The target is a LuxR family regulatory protein from Niabella.

Target sequence: MQTQSQWKVERLSEECILRVTMDISVDDIAALLVNDKSKIDLAKEMIRVRQPLFDALSVREKEILRLVIQPLSNKQVAGALNIALDTVKTHRKNLMRKLSCRSLKELMEYRVFYDG

Starting binder: GSSERKRVVSDLPNLKDGQVAAARVRLGPYIIDIWAEVKGDETEISMIVRLKNGVPLAVFRLRIPKNVTSVEVSQ

Predicted starting complex, target first:
């Protein structure tokens, strides 16, 4: 029996953990991408809308955003960049306004613009 | 092509409403971003597949009611 790919999501109630398991190859990804054009179109639209907003961020705002969407807390970001906590809060407020984002969930879409 | 196969297990803590947990998987030329958010009675899992240095190739979203303990997706 040939298994191409399998992924599953389990809720481990005793540990309050949602476990995501993927058993996947490069060929499985290629096949998945061929089989569902709607997911490709969604990805293109997501980028089309967000690219100009991302490009308008300052270098510093992009550095903050990279860390916020790991995600890291404001304290962790402040420590990583060796800057004051209030400075992080101000940058985070400004970048969220520029991106028209109201929550961390909305910011997560911007992970696509980073390699690291 | 490459026949590289990878088994990835990501444990995402059961989050309070509005919290997010995330992971990034690298497999060959691909980068796969996965994140989860709990909202009300559901957990939404989002997955974006893209090329390294490149254009996003696909977006997947899966909503899991909190009373569901397991979901499997086969290709």
């Amino acid at each position: 029996m040939q298994t191409q790919s399998q992924w599953k999501v389990e809720r481990l109630s005793e540990e309050c953990i949602l476990r995501v398991t993927m058993d996947i190859s490069v060929d499985d990804i290629a096949a998945l991408l061929v089989n569902d054009k709607s997911k490709i179109d969604l990805a293109k639209e997501m980028i089309r809308v967000r690219q100009p907003l991302f490009d308008a961020l300052s270098v510093r705002e992009k550095e903050i955003l990279r860390l916020v969407i790991q995600p890291l807390s404001n304290k962790q970001v402040a420590g990583a960049l060796n800057i004051a906590l209030d400075t992080v809060k101000t940058h985070r407020k400004n970048l969220m306004r520029k991106l028209s984002c109201r929550s961390l969930k909305e910011l997560m879409e911007y992970r696509v613009f980073y390699d690291g | 092509g490459s026949s590289e196969r990878k088994r990835v297990v990501s444990d995402l803590p059961n989050l309070k409403d509005g919290q997010v947990a995330a992971a990034r998987v690298r497999l060959g030329p691909y980068i796969i971003d996965i994140w989860a958010e709990v909202k009300g009675d559901e957990t939404e899992i989002s997955m974006i597949v893209r090329l390294k240095n490149g254009v996003p190739l696909a977006v997947f979203r899966l909503r899991i009611p909190k009373n569901v303990t397991s979901v499997e997706v086969s290709q």

The structures and outcomes described here are computed predictions, and none has been checked by experiment.

## Variant 1

The binder receives A22L, L27F, E37M and V68L. Leu27 rests on target Ile24, Ser25 and Val26, Glu37 lies against target Lys105, and Val68 hydrogen-bonds through its backbone to target Arg11. Ala22 makes only glancing contact.

The variant scores below the starting design, which remains the parent. No reliable pose emerges, so the responsible mutation cannot be identified.

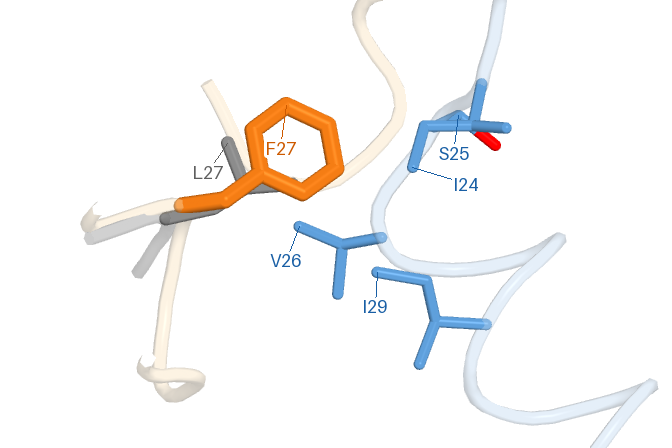
L27F with target Ile24, Ser25, Val26 and Ile29, showing the old side chain in gray, the new one in orange and the target in blue. Here and below, any dashes link polar atoms that lie close in one sampled model; the text counts only contacts that most of the models share.

## Variant 2

D11E lengthens a first-strand residue that touches target Ile17 and salt-bridges to target Arg19. R24L replaces an arginine that hydrogen-bonds to the backbone of target Arg111, Tyr114 and Asp115, close to Arg111's positive charge.

Predicted affinity increases greatly, and this becomes the parent. Glu11 keeps the salt bridge and also packs against Arg19, while Leu24 only grazes the target. Binder Arg50 picks up a bond to the Arg111 backbone. Better reach and relief of charge repulsion are both plausible causes.

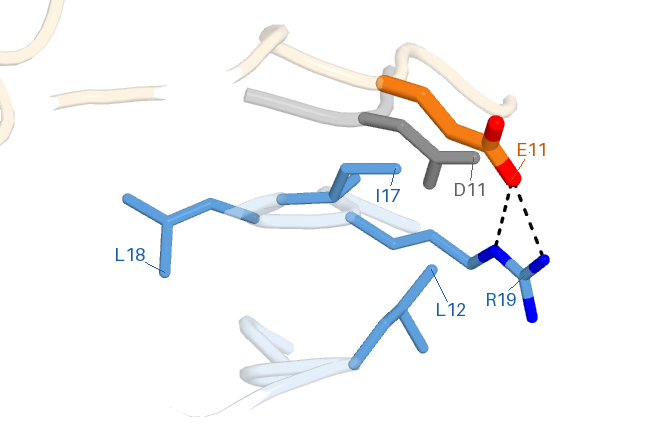
D11E with target Ile17, Leu18 and Arg19.

## Variant 3

V8Y and T69W add aromatic rings. Val8 pairs backbones with target Met22 and packs against it and target Ile24. Thr69 pairs with target Arg11.

The calculation disfavors the combination, and the parent stays. Trp69 gains contact with target Arg11 and Ser13, but Tyr8 loses the packing on Met22. A compact side chain may fit better there.

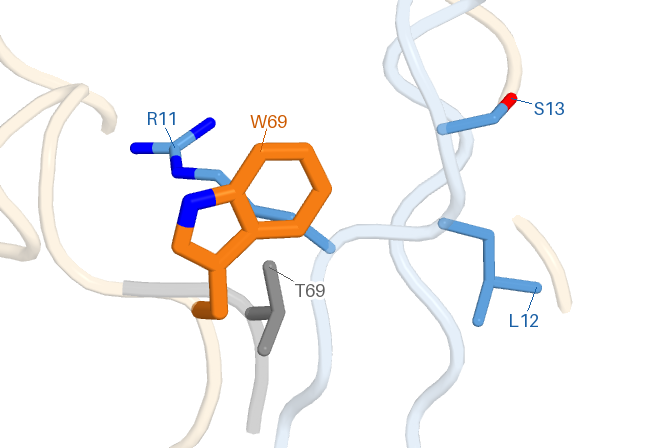
T69W with target Arg11, Leu12 and Ser13.

## Variant 4

The mutations are S10I, I45V, S46D and N53D. Ser10 pairs backbones with target Val20, and Ile45 packs against target Val9 and Leu18. Ser46 and Asn53 have little or no contact.

Predicted affinity is essentially unchanged, so none is kept. Ile10 preserves the pairing and Asp46 forms a salt bridge with target Lys105, but the shorter Val45 loses its packing. These effects may cancel.

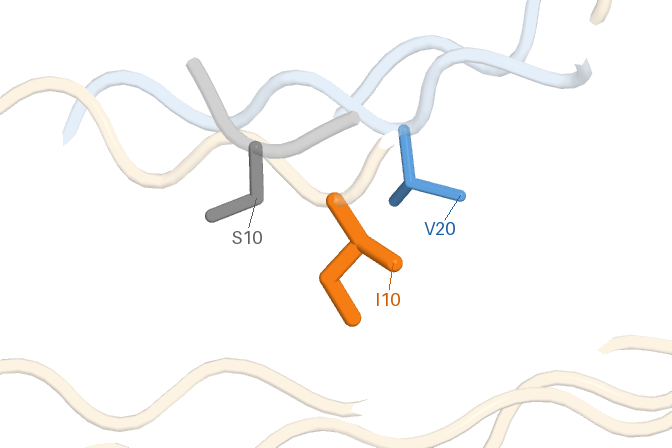
S10I with target Val20.

## Variant 5

V8E puts a charge where valine packs against target Met22 and Ile24. L24H changes a leucine that skims target Arg111 and Gly116.

A large predicted loss follows, and the parent is retained. His24 settles against Gly116, while Glu8 keeps only its backbone pairing. A carboxylate is probably a poor neighbor for those hydrophobic side chains, though the histidine may also contribute.

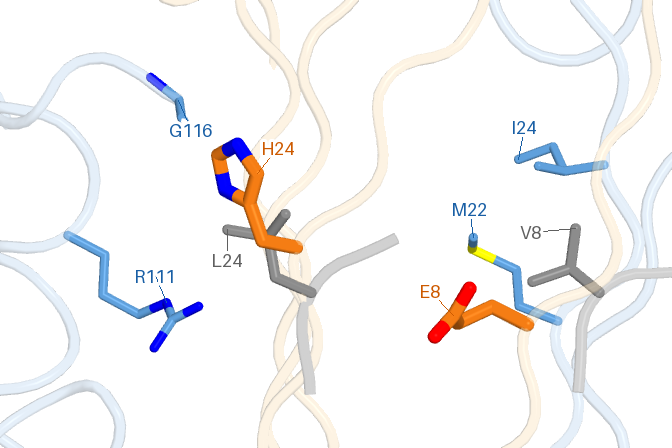
V8E and L24H with target Met22, Ile24, Arg111 and Gly116.

## Variant 6

W35L and E37W shift a tryptophan along the third strand. Trp35 covers Met108, Glu109 and Arg111 on a target helix, and Glu37 lies against target Lys105.

This pair scores below the parent and is dropped. Leu35 no longer reaches Arg111, and Trp37 finds no partner beyond Lys105. Reduced helix coverage and the removal of an acid near lysine could each matter.

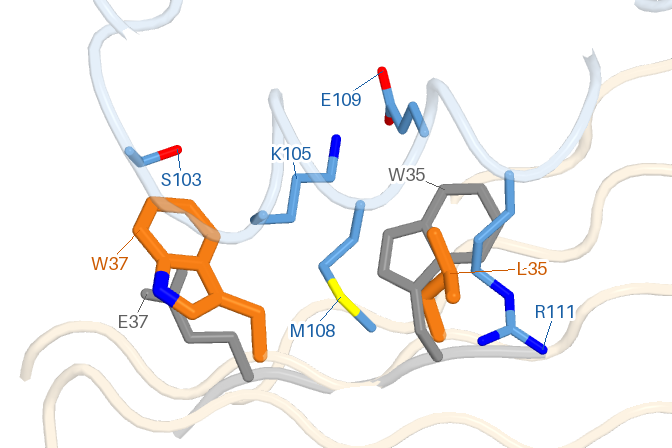
W35L and E37W with target Lys105, Met108, Glu109 and Arg111.

## Variant 7

This variant combines E11L, A23R, N53Q and T69S. Glu11 salt-bridges to target Arg19, Ala23 and Asn53 brush target Arg111 and Val112 respectively, and Thr69 pairs with target Arg11.

Predicted affinity decreases, leaving the parent in place. Gln53 gains hydrogen bonds to target Phe113 and Asp115. Leu11 still packs against target Ile17 and Arg19 but cannot form the salt bridge, a likely cost.

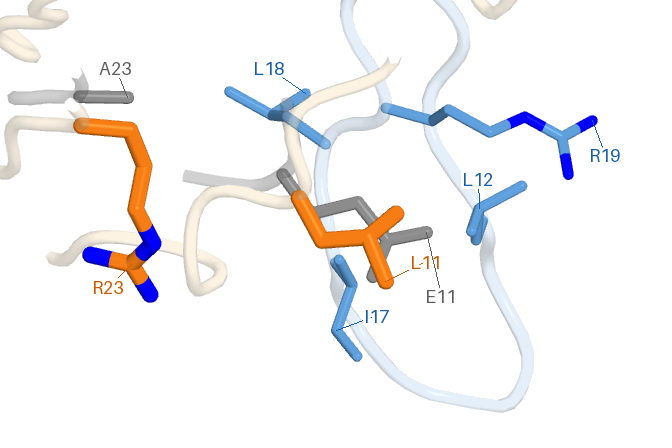
E11L and A23R, with target Ile17, Leu18 and Arg19.

## Variant 8

R7K and E11P alter the first strand, where Arg7 salt-bridges to target Asp23 and Glu11 to target Arg19.

The result is a predicted loss, and neither is kept. Both salt bridges vanish, as do the backbone bonds from binder Lys6 and Val8 to target Ile24 and Met22. Proline lacks an amide hydrogen and restricts the backbone, so it may disturb the strand pairing.

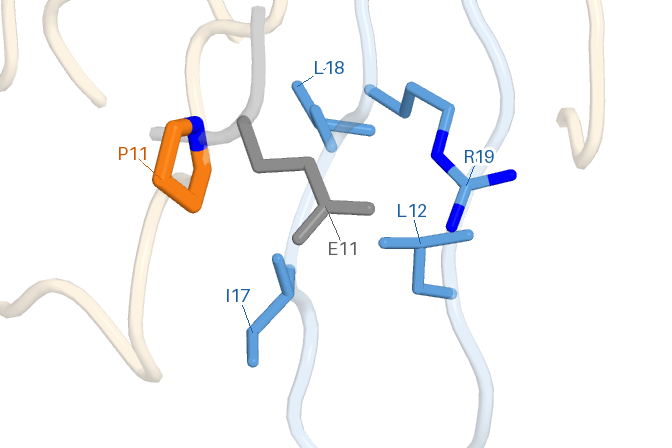
E11P with target Ile17, Leu18 and Arg19.

## Variant 9

L12M changes a residue paired with the backbone of target Leu18. L57E replaces a leucine packed against target Leu33.

The variant scores far below the parent and is discarded. Met12 keeps the pairing, but Glu57 leaves Leu33 and merely grazes target Ile40. Trading a hydrophobic contact for a charge is the likelier cause.

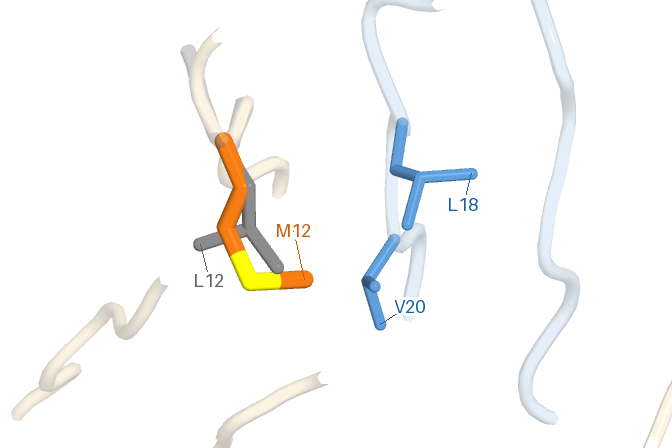
L12M with target Leu18 and Val20.

## Variant 10

V49I adds a methylene to a residue touching target Ile29. F60Y adds a hydroxyl to a ring lying against target Trp7 and Leu32.

The calculation favors the pair, which carries forward in the new parent. Ile49 stays on Ile29, Tyr60 keeps Trp7 but loses Leu32, and binder Ile45 now reaches Trp7. The hydrophobic face may fit more snugly, although the contacts change only modestly.

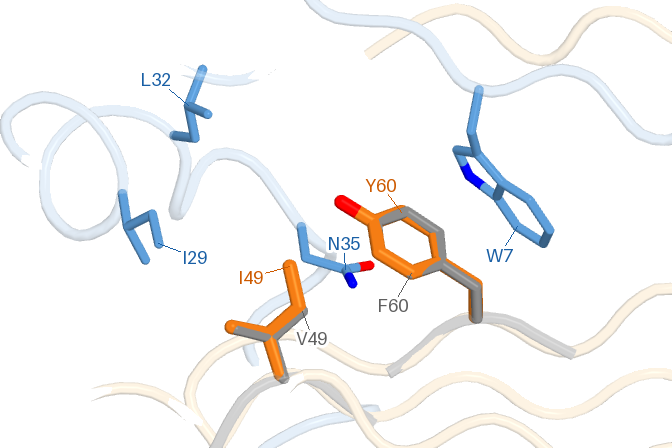
F60Y and V49I with target Trp7, Ile29, Leu32 and Asn35.

## Variant 11

Here the mutations are K6V, A58F, V59Q and S74I. Lys6 pairs backbones with target Ile24. Ala58 lightly touches target Ile40, Val59 target Lys39 and Ala43, and Ser74 the target's N-terminal segment.

Predicted affinity decreases sharply, so the parent stands. Phe58 gains target Leu32, but binder Ile45 loses target Trp7 and binder Arg50 loses its bond to target Arg111. The added bulk may shift the binder's sheet.

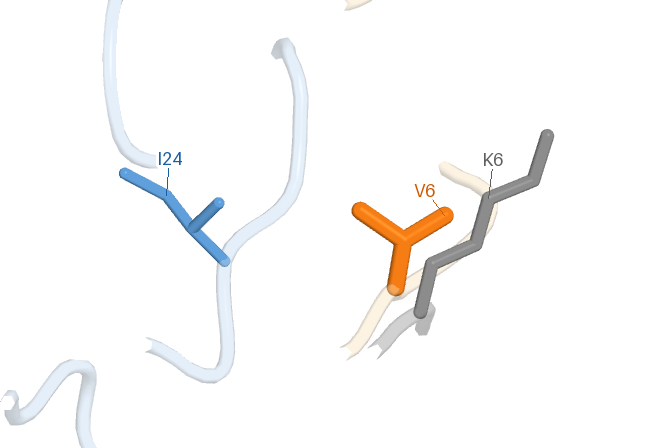
K6V with target Ile24.

## Variant 12

V59L enlarges the valine near target Lys39 and Ala43. T69K changes a loop residue paired with the backbone of target Arg11.

The calculation strongly disfavors them, and both are dropped. Leu59 packs against Ala43 and Lys69 keeps the pairing, while the same Ile45 and Arg50 contacts disappear as in variant 11. Position 59 may have little spare room, and lysine near Arg11 could add repulsion.

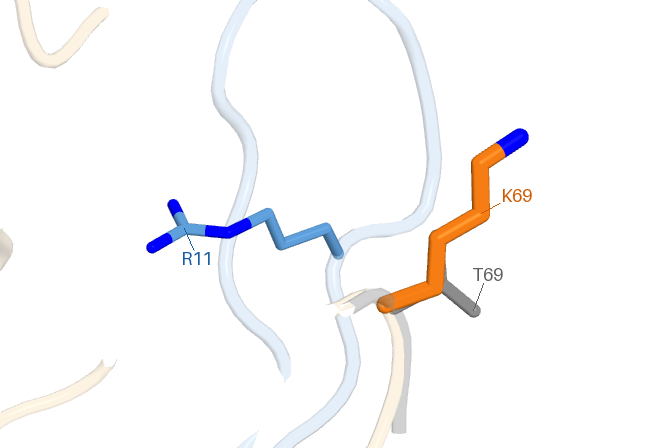
T69K with target Arg11.

## Variant 13

I64L and V68E affect residues whose backbones hydrogen-bond to target Arg11. Ile64 also packs against target Val9.

The variant scores level with the parent, which is kept. Leu64 exchanges its earlier contacts for packing on Arg11. Glu68 retains the backbone bond without forming a salt bridge, which may explain why the charge brings no evident benefit.

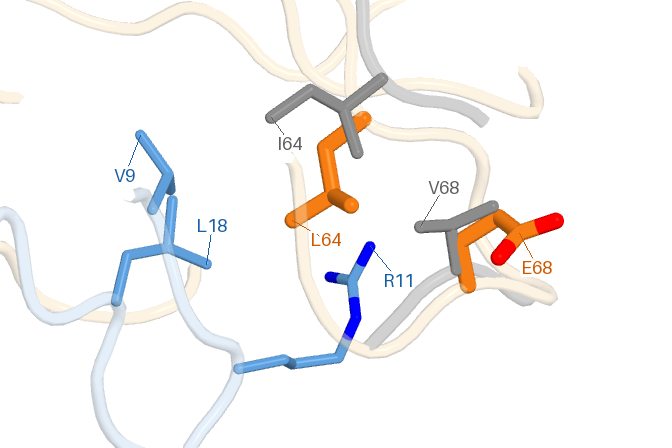
I64L and V68E with target Val9, Arg11 and Leu18.

## Variant 14

The binder receives G1S, S10V, S74P and Q75L. Gly1 has no stable contact, Ser74 grazes the target's N-terminal segment, and Ser10 and Gln75 pair backbones with target Val20 and Ser5 respectively.

This brings a predicted gain and a new parent. Both pairings persist, and Leu75 adds packing against target Ser5, Gln6, Trp7 and Ile24. Extending the hydrophobic cover around Trp7 is a plausible reason, though valine also suits a strand and no mutation is tested alone.

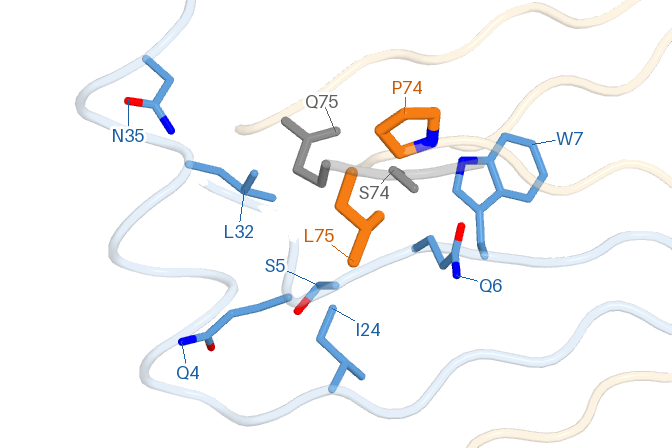
Q75L and S74P with target Ser5, Gln6, Trp7 and Ile24.

## Variant 15

V20I enlarges a valine nestled against target Pro71, Leu104 and Met108. P65M replaces a proline whose backbone hydrogen-bonds to target Arg11.

The predicted loss is large, and the parent remains. With no dependable pose, the cause is uncertain. Isoleucine could crowd its site, or removing proline could loosen the binder's backbone.

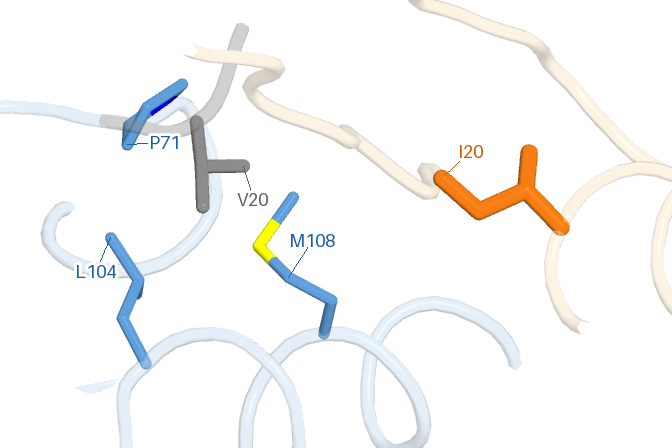
V20I, overlaid on the parent's pose, with target Pro71, Leu104 and Met108.

## Variant 16

The mutations are Y30W, I34A, E44Q and V59E. Tyr30 rests on target Val26 and Ile29, Ile34 on target Val20, and Glu44 salt-bridges to target Lys105. Val59 sits lightly against target Lys39, Ile40 and Ala43.

The set scores below the parent and is not adopted. Trp30 keeps the same partners, but Ala34 loses contact, Gln44 offers only a hydrogen bond, and Glu59 comes near the like-charged target Glu109. Any of these last changes could be costly.

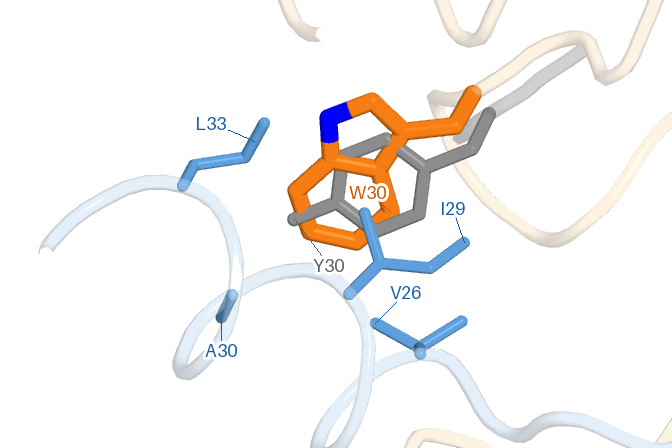
Y30W with target Val26, Ile29, Ala30 and Leu33.

## Variant 17

I34L reshapes the side chain on target Val20. R50L replaces an arginine that packs against target Val112 and hydrogen-bonds to the backbone of target Arg111 and Tyr114.

Predicted affinity decreases steeply, the model finds no convincing pose, and the parent is unchanged. Leucine cannot supply arginine's hydrogen bonds, a possible cause, though the change at position 34 may matter too.

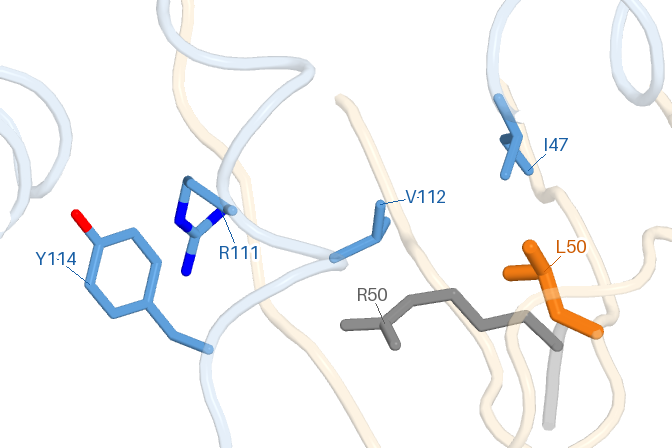
R50L with target Ile47, Arg111, Val112 and Tyr114.

## The best design

Variant 14 is the best overall. It carries G1S, S10V, D11E, R24L, V49I, F60Y, S74P and Q75L, scores far above the start, and has a confidently predicted interface.

Final binder: SSSERKRVVVELPNLKDGQVAAALVRLGPYIIDIWAEVKGDETEISMIIRLKNGVPLAVYRLRIPKNVTSVEVPL

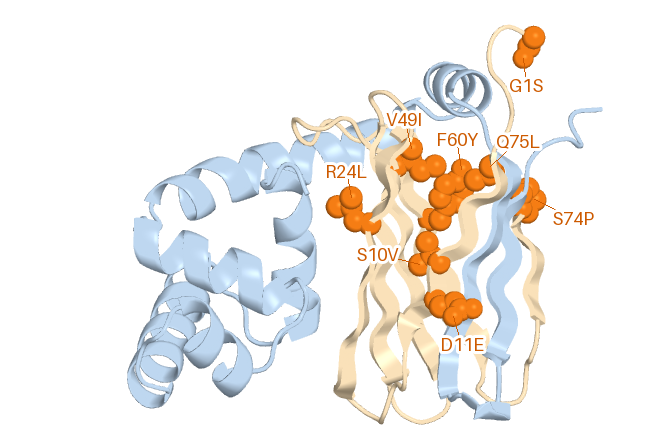
The whole final complex, with the target in pale blue, the binder in pale orange and the side chains that differ from the start as orange spheres.

## What the predictions favor

Because mutations come in groups, preferences at single positions are inferences. The modelled binder pairs its first strand with target residues 16 to 24 and its C-terminal stretch with target residues 5 to 11. Along the first strand, the predictions favor compact, hydrophobic Val8 beside target Met22, with Arg7 and Glu11 matching the charges of target Asp23 and Arg19.

Target Trp7 suits a hydrophobic cluster of binder Ile45, Met47, Tyr60, Leu62, Val73 and Leu75. Binder Ile34, Ile49 and Leu57 provide aliphatic cover for target Val20, Ile29 and Leu33.

Near the target's C-terminus, the favored binder has small Val20 and broad Trp35 against Met108, acidic Asp33 and Glu44 facing Arg111 and Lys105, and Arg50 bonded to the backbone. Leucine appears preferable to arginine or histidine at binder position 24.

The predictions argue against proline or loss of the acid at binder position 11, and against acids at the hydrophobic positions 8 and 57. Every variant replacing binder Val59 or Thr69 also scores below its parent, so both are best left alone.